Side chains at a minibinder interface with a nucleotidyltransferase domain

The surface covered by the binder belonged to a nucleotidyltransferase domain-containing protein from Gammaproteobacteria. It comprised a helix bearing leucines and glutamates, neighbouring strands bearing aspartates, and loops with exposed backbone groups. Every structure and outcome here came from computation, and none from measurement.

Target sequence: MLQVNPQQWQIIQRILQQYLPGYAVWAFGSRVGGPCKPYSDLDVAIVGTQPLPLQLLAEVAEAFSESDLPWKVDLLDWATTSQVFRERILARKLVLQ

Starting minibinder, 84 residues: QSRASRRGKRRIRPEEVYSDMREVLAEYVREHPKVSERSVERIMREYEELVEEFGASALASDMYLRYVAAQTAFAYDGVSYQLQ

Folding the sequences together gives this model.
Amino acid sequence: MLQVNPQQWQIIQRILQQYLPGYAVWAFGSRVGGPCKPYSDLDVAIVGTQPLPLQLLAEVAEAFSESDLPWKVDLLDWATTSQVFRERILARKLVLQ
Amino acid sequence: QSRASRRGKRRIRPEEVYSDMREVLAEYVREHPKVSERSVERIMREYEELVEEFGASALASDMYLRYVAAQTAFAYDGVSYQLQ
């Protein structure tokens, strides 16, 4: 269960579909059943087979930063994530698209 | 618009993220001793260009800082870019 409200969910979906329509994207961390404060970051893994271009990741980060979401969205590139950290994500993830 | 709509966000000045990135790079070099001083300089310049284009607030996260370090170091020195 993702700890966001419906308006926030609409913003997230719009950005992901606009910039990352071909990528699986997962939420993890505190907003996926963890200890969550009102301003906790949303942790997002972008699941590709190759590292994302720095420019694309920056565009997505900019879109979230300029959005009306009241907290930060941290973007992680799955393709370059260590096995240890991947295992932590897989243990408790929520598929966003 | 209103500051209230961004309660969990604040605007971040470029000098704050540049200081943070230098600290990330110092740590990265300790973990990857094959990374050259030229590569550190290139990584910092690449990050500065991204900040100029997309804004410091967008690119301030620790995950992104480390991602830039890893990706740029791989491009220049062939050093592993695994995060964490």

In the starting model, the binder's second and third helices lay around target L54 and A58. An early binder loop met the target backbone between F64 and P70, and the tail reached target T80 and S82. Each variant was compared with the reference, the best design up to that point, beginning with the starting sequence.

The first variant carried Y81V, and its predicted affinity was far lower. Y81, in the binder's tail, had rested against target P51 and T80. With valine, the binder could not be placed reliably. A short, branched side chain probably could not cover the surface that the broad ring had spanned.

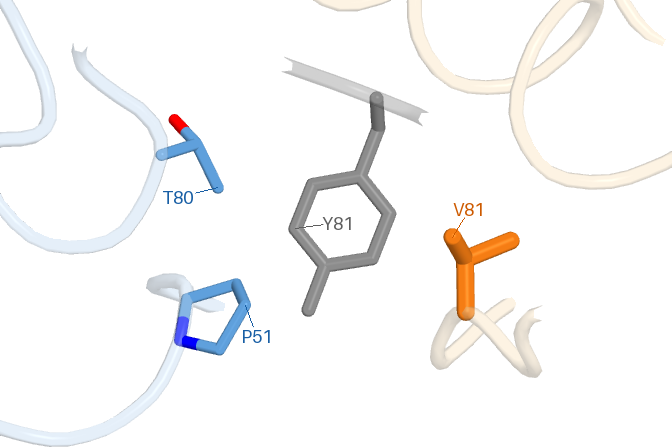
Y81V beside target P51 and T80, overlaid on the reference pose, with the old side chain gray, the new one orange and target residues blue. The close-ups each come from a single predicted structure, whose polar contacts are dashed; a bond that most other predictions lack is treated as absent in the text.

E53K+F54R was far inferior by the score. On the binder's second helix, E53 had only grazed target Q55 and E62, whereas F54 had lain across Q55, A58, E59 and E62. Positive charges might seem suited to those glutamates, yet no dependable complex emerged. Loss of the ring was a plausible cause, although the two replacements were not separated.

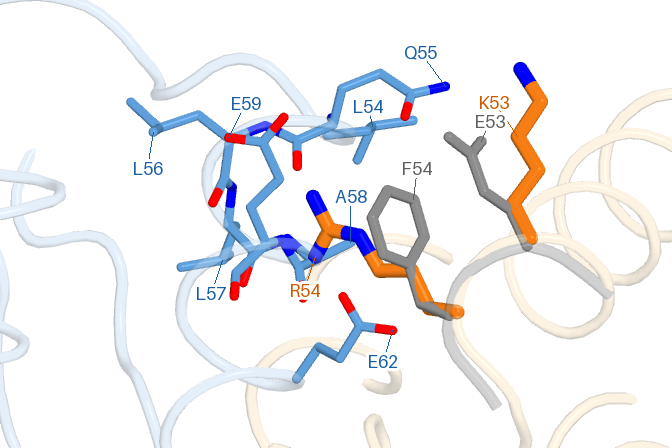
E53K+F54R on the reference pose, near target Q55, A58, E59 and E62.

With R6F+S57L, predicted affinity fell steeply. Both were binder loop positions: R6 had hydrogen-bonded to the backbone of target E66, and S57 had brushed S65. Both became hydrophobic, and the binder's placement was too uncertain to show which change mattered.

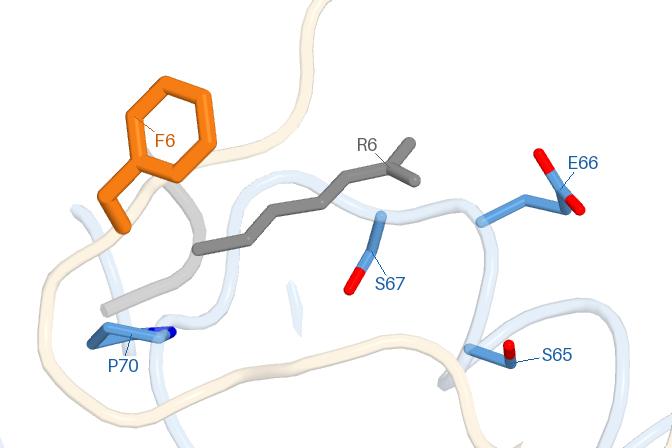
R6F near target S65, E66, S67 and P70.

M63I+Q82N also gave much lower predicted affinity. M63, on the binder's third helix, had touched target D74 and L76, but isoleucine reached only D74. In the tail, asparagine preserved glutamine's contact with target S82. The lost L76 contact suggested that reach mattered at position 63, without ruling out a cost from Q82N.

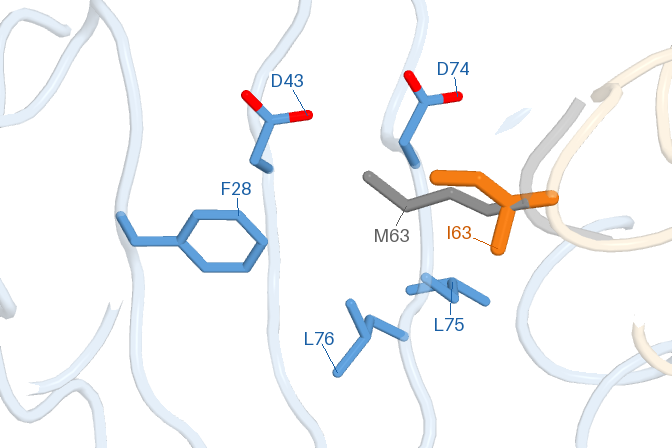
M63I facing target D43, D74 and L76.

The single replacement F54S left the design far inferior by the score. Serine offered little to substitute for phenylalanine's contact with the target helix from Q55 to E62, and the model settled on no clear binding arrangement. A small polar group appeared insufficient here.

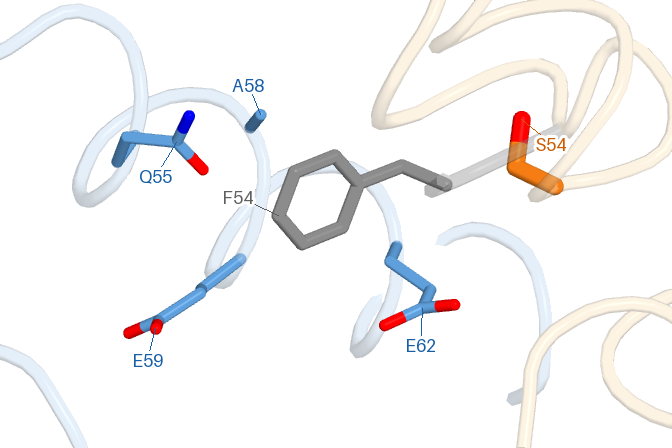
F54S on the reference pose, opposite target Q55, A58, E59 and E62.

Predicted affinity for Y64R was far below that of the reference. On the third helix, Y64 had both hydrogen-bonded to the backbone of target L54 and leaned against L57. The variant had no trustworthy pose. Arginine can donate hydrogen bonds, but its flexible, charged chain probably suited this leucine patch poorly.

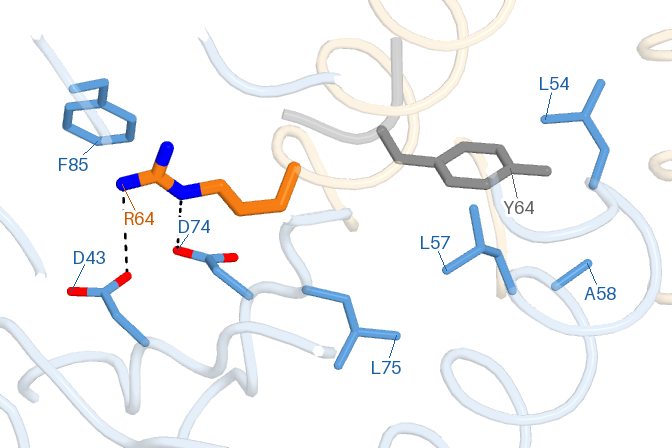
Y64R among target L54, L57, A58 and L75.

R7F+Q71F proved markedly inferior by the score. Binder R7 had lain against target Y39 and hydrogen-bonded to it, while Q71, on the third helix, had met P51 and L54. Phenylalanine could not supply arginine's side-chain hydrogen bonds, but without a reliable complex, neither replacement could be singled out.

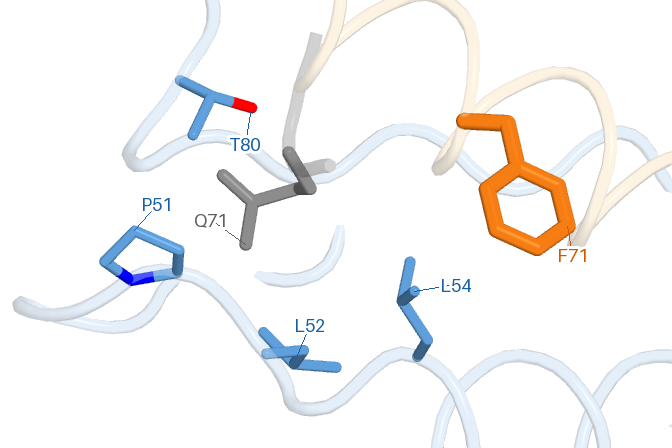
Q71F on the reference pose, beside target P51, L52, L54 and T80.

M63R gave higher predicted affinity and became the reference. Arginine kept methionine's contacts with target D74 and L76, added salt bridges to D43 and D74, and hydrogen-bonded to the D74 backbone. Its long stem apparently did methionine's job while delivering a positive charge to the aspartates. Elsewhere, binder E53 and Y67 gained hydrogen bonds, and the tail lost some contacts at L83 and Q84.

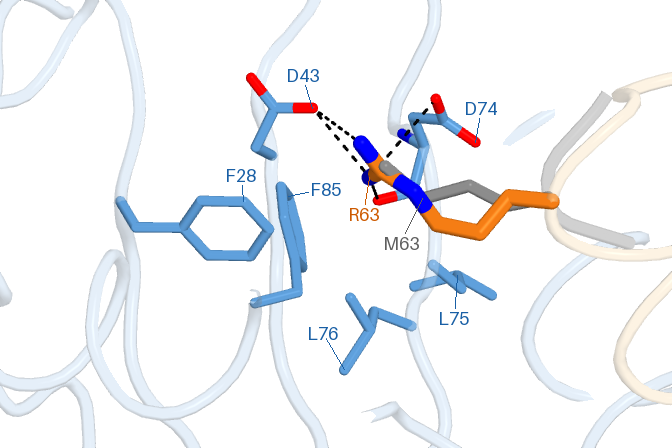
M63R facing target D43, D74 and L76.

On this new background, F54K made predicted affinity much lower. The ring's contacts with the target helix gave way to an uncertain pose. Although target E59 and E62 were close, a flexible positive side chain seemed no substitute for a flat surface. Nearby opposite charge was therefore an incomplete guide to choosing a residue.

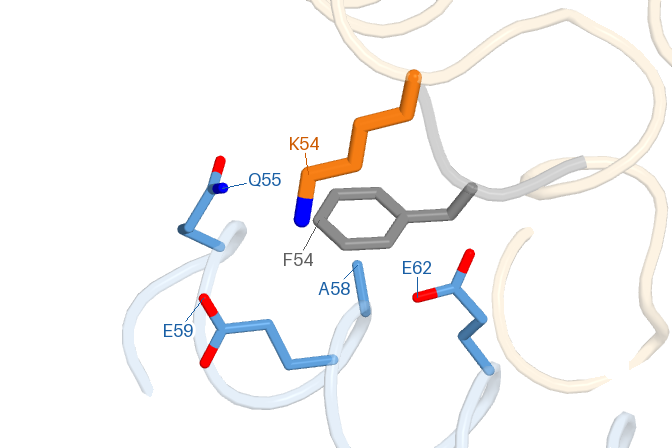
F54K on the reference pose, opposite target Q55, A58, E59 and E62.

By the score, E46V+V68F was inferior. Binder E46 had made only glancing contact with target L54, and valine made no lasting contact. At position 68, phenylalanine touched L54 as valine had. The binder shifted: K9 gained contact with target W71, but L50 left L54, and Y67 lost hydrogen bonds to the backbone of P53 and L54. The larger ring may have crowded this patch, though it was not tested alone.

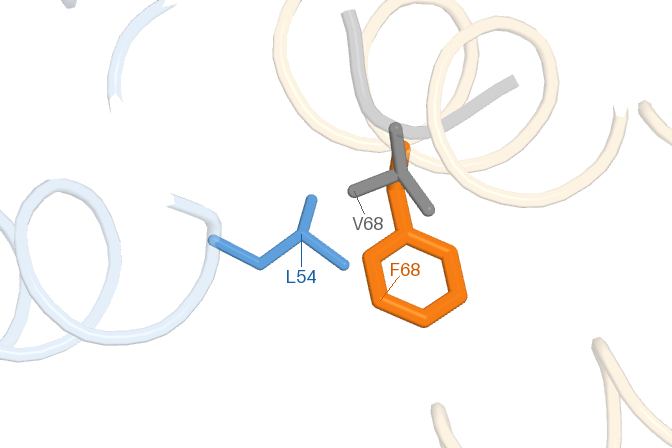
V68F beside target L54.

R6Y+F54H was superior by the score, and both replacements joined M63R in the reference. Binder Y6 made no persistent contact, giving up arginine's hydrogen bonds to the backbone of target E66 and S67. H54 no longer touched Q55, but stayed against A58, E59 and E62 and added a hydrogen bond to E62. A polar ring plausibly suited this acidic helix, although its effect was not isolated. The pose also moved, with binder Y67 gaining a hydrogen bond to target D77 while it and R63 lost some bonds to the target backbone.

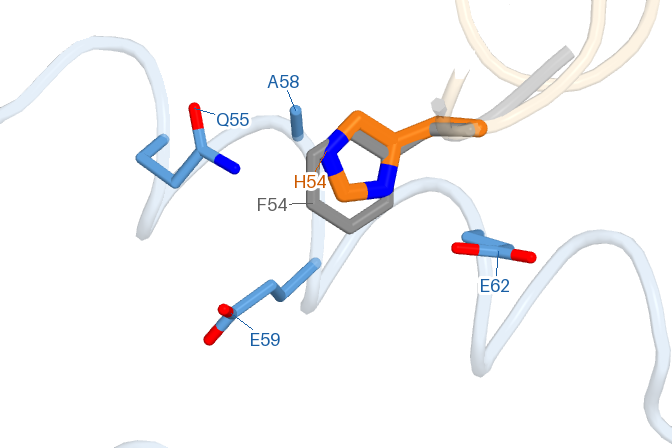
F54H opposite target Q55, A58, E59 and E62.

Q82L lowered predicted affinity sharply. The binder's glutamine had rested on target S82, whereas leucine only skimmed F85 in a shifted pose. A polar residue may have fitted this edge better, but the small contact change did not explain so large a loss.

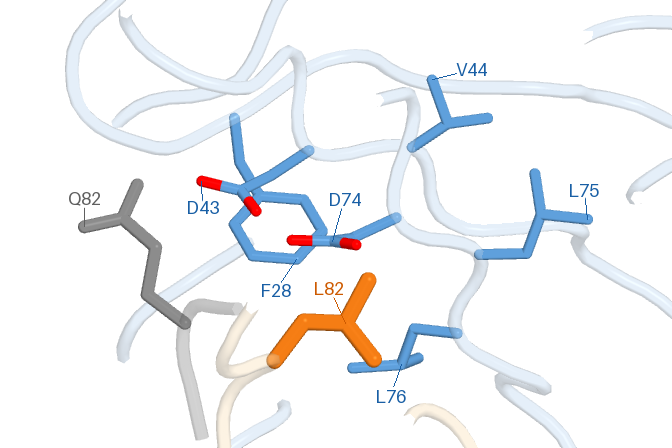
Q82L with the reference binder overlaid on the variant's pose, showing target F28, D43, D74 and L76.

For G8R+Q71R, predicted affinity was lower. Binder G8 had scarcely met the target, while R8 lay along P70, W71 and K72 and hydrogen-bonded to the W71 backbone. R71 retained contact with target P51 and L54 and added a bond to the L52 backbone. Binder Q84 lost contact with target F85, but overall the contacts did not account for the decline.

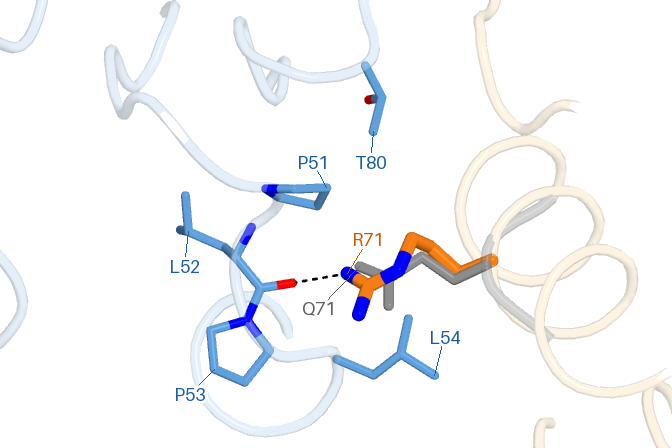
Q71R beside target P51, L52 and L54.

S61K+Y64W came out far inferior by the score. Binder S61 had hydrogen-bonded to target D74, and Y64 had engaged L57 and the L54 backbone. No reliable arrangement was found for the variant. Both replacements added bulk and removed a hydroxyl, so either could have disturbed a close fit.

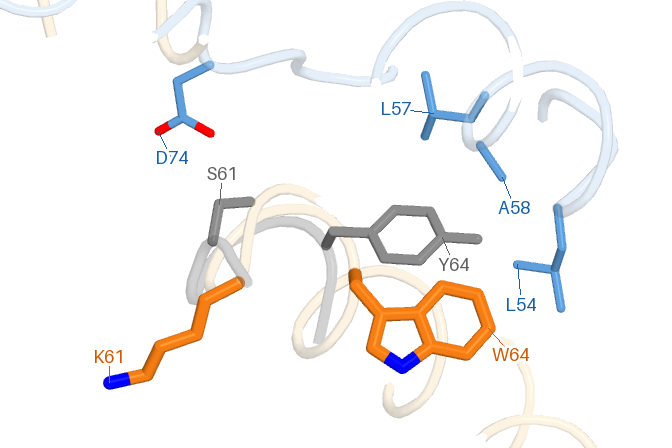
S61K+Y64W on the reference pose, with target L54, L57, A58 and D74.

R63F+Y67F brought a large drop in predicted affinity. Binder R63 had formed salt bridges with target D43 and D74, while Y67 had hydrogen-bonded to D77 and the L52 backbone. Phenylalanine side chains could provide none of these interactions, and the pose became uncertain. Hydrophobic bulk at both positions seemed inadequate for these acidic strands.

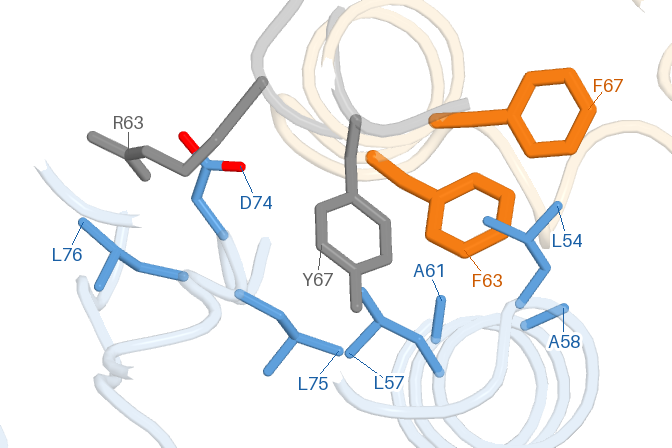
R63F+Y67F on the reference pose, near target L54, L57, D74 and L76.

The variant with L50T was greatly inferior by the score. L50, on the binder's second helix, had made a leucine-to-leucine contact with target L54. Threonine, being shorter and more polar, probably could not maintain that packing, though no dependable structure was available to confirm it.

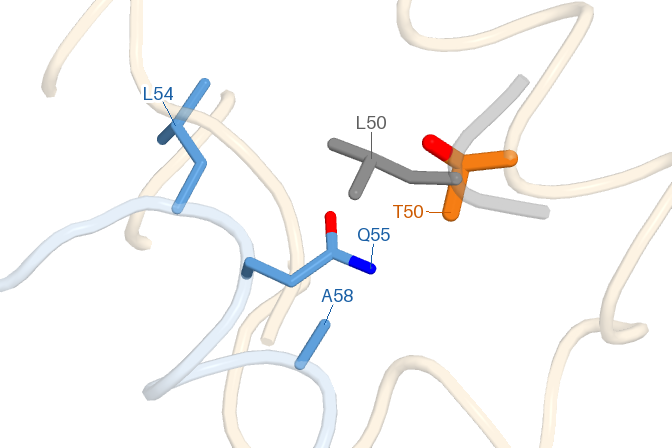
L50T on the reference pose, near target L54, Q55 and A58.

With Y6R+Y67Q, predicted affinity was higher, and this variant became the reference. Binder position 6 returned to arginine, with no stable target contact before or after. Q67 gave up tyrosine's contact with target L57 and its bond to the L52 backbone. It still touched L54, D77 and T80, kept a hydrogen bond to D77 and added one to T80. Binder Q84 lost contact with target F85. The amide may have matched the polar D77 and T80 pair better, but Y67Q was not tested alone.

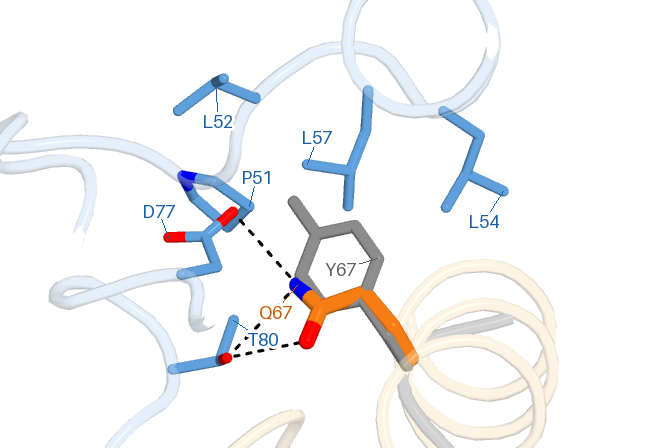
Y67Q among target L52, L54, L57, D77 and T80.

That variant was the best overall, with predicted affinity far higher than at the start. Because position 6 had reverted, its net replacements were F54H+M63R+Y67Q.

Final sequence: QSRASRRGKRRIRPEEVYSDMREVLAEYVREHPKVSERSVERIMREYEELVEEHGASALASDRYLRQVAAQTAFAYDGVSYQLQ

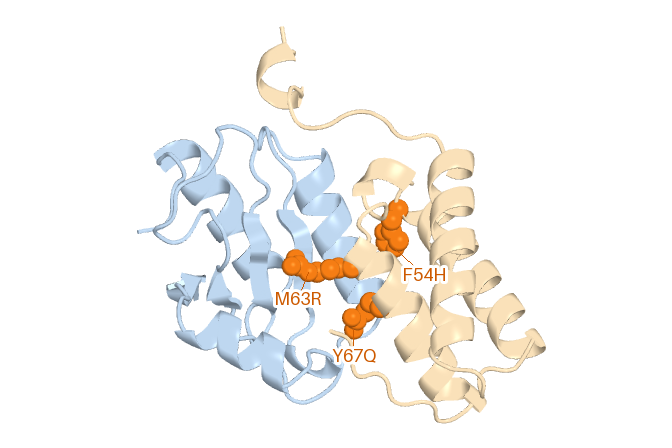
The whole final complex, with the target pale blue, the binder pale orange and side chains that differ from the start as orange spheres.

Taken together, the predictions favored a long, positive side chain at binder position 63, reaching target D43 and D74 while covering L76. This was the only gain traced to a single replacement. The best design also placed a polar ring at position 54 against target E62 and an amide at position 67 against D77 and T80. Around these, the predictions favored keeping binder L50 and Y64 on the target helix, Y81 over target P51 and T80, and Q82 beside target S82. Binder G8 and K9 held the target backbone, S61 bonded to target D74, and V68 and Q71 flanked target L54, although their separate contributions were not established.

The predictions disfavored small or flexible positive residues at position 54, arginine at 64, threonine at 50, valine at 81 and leucine at 82. Paired replacements also cautioned against extra bulk around target L54 and against purely hydrophobic groups facing the aspartates. In these models, the target preferred a binder that preserved close packing and added charge or hydrogen bonds where a partner lay within reach.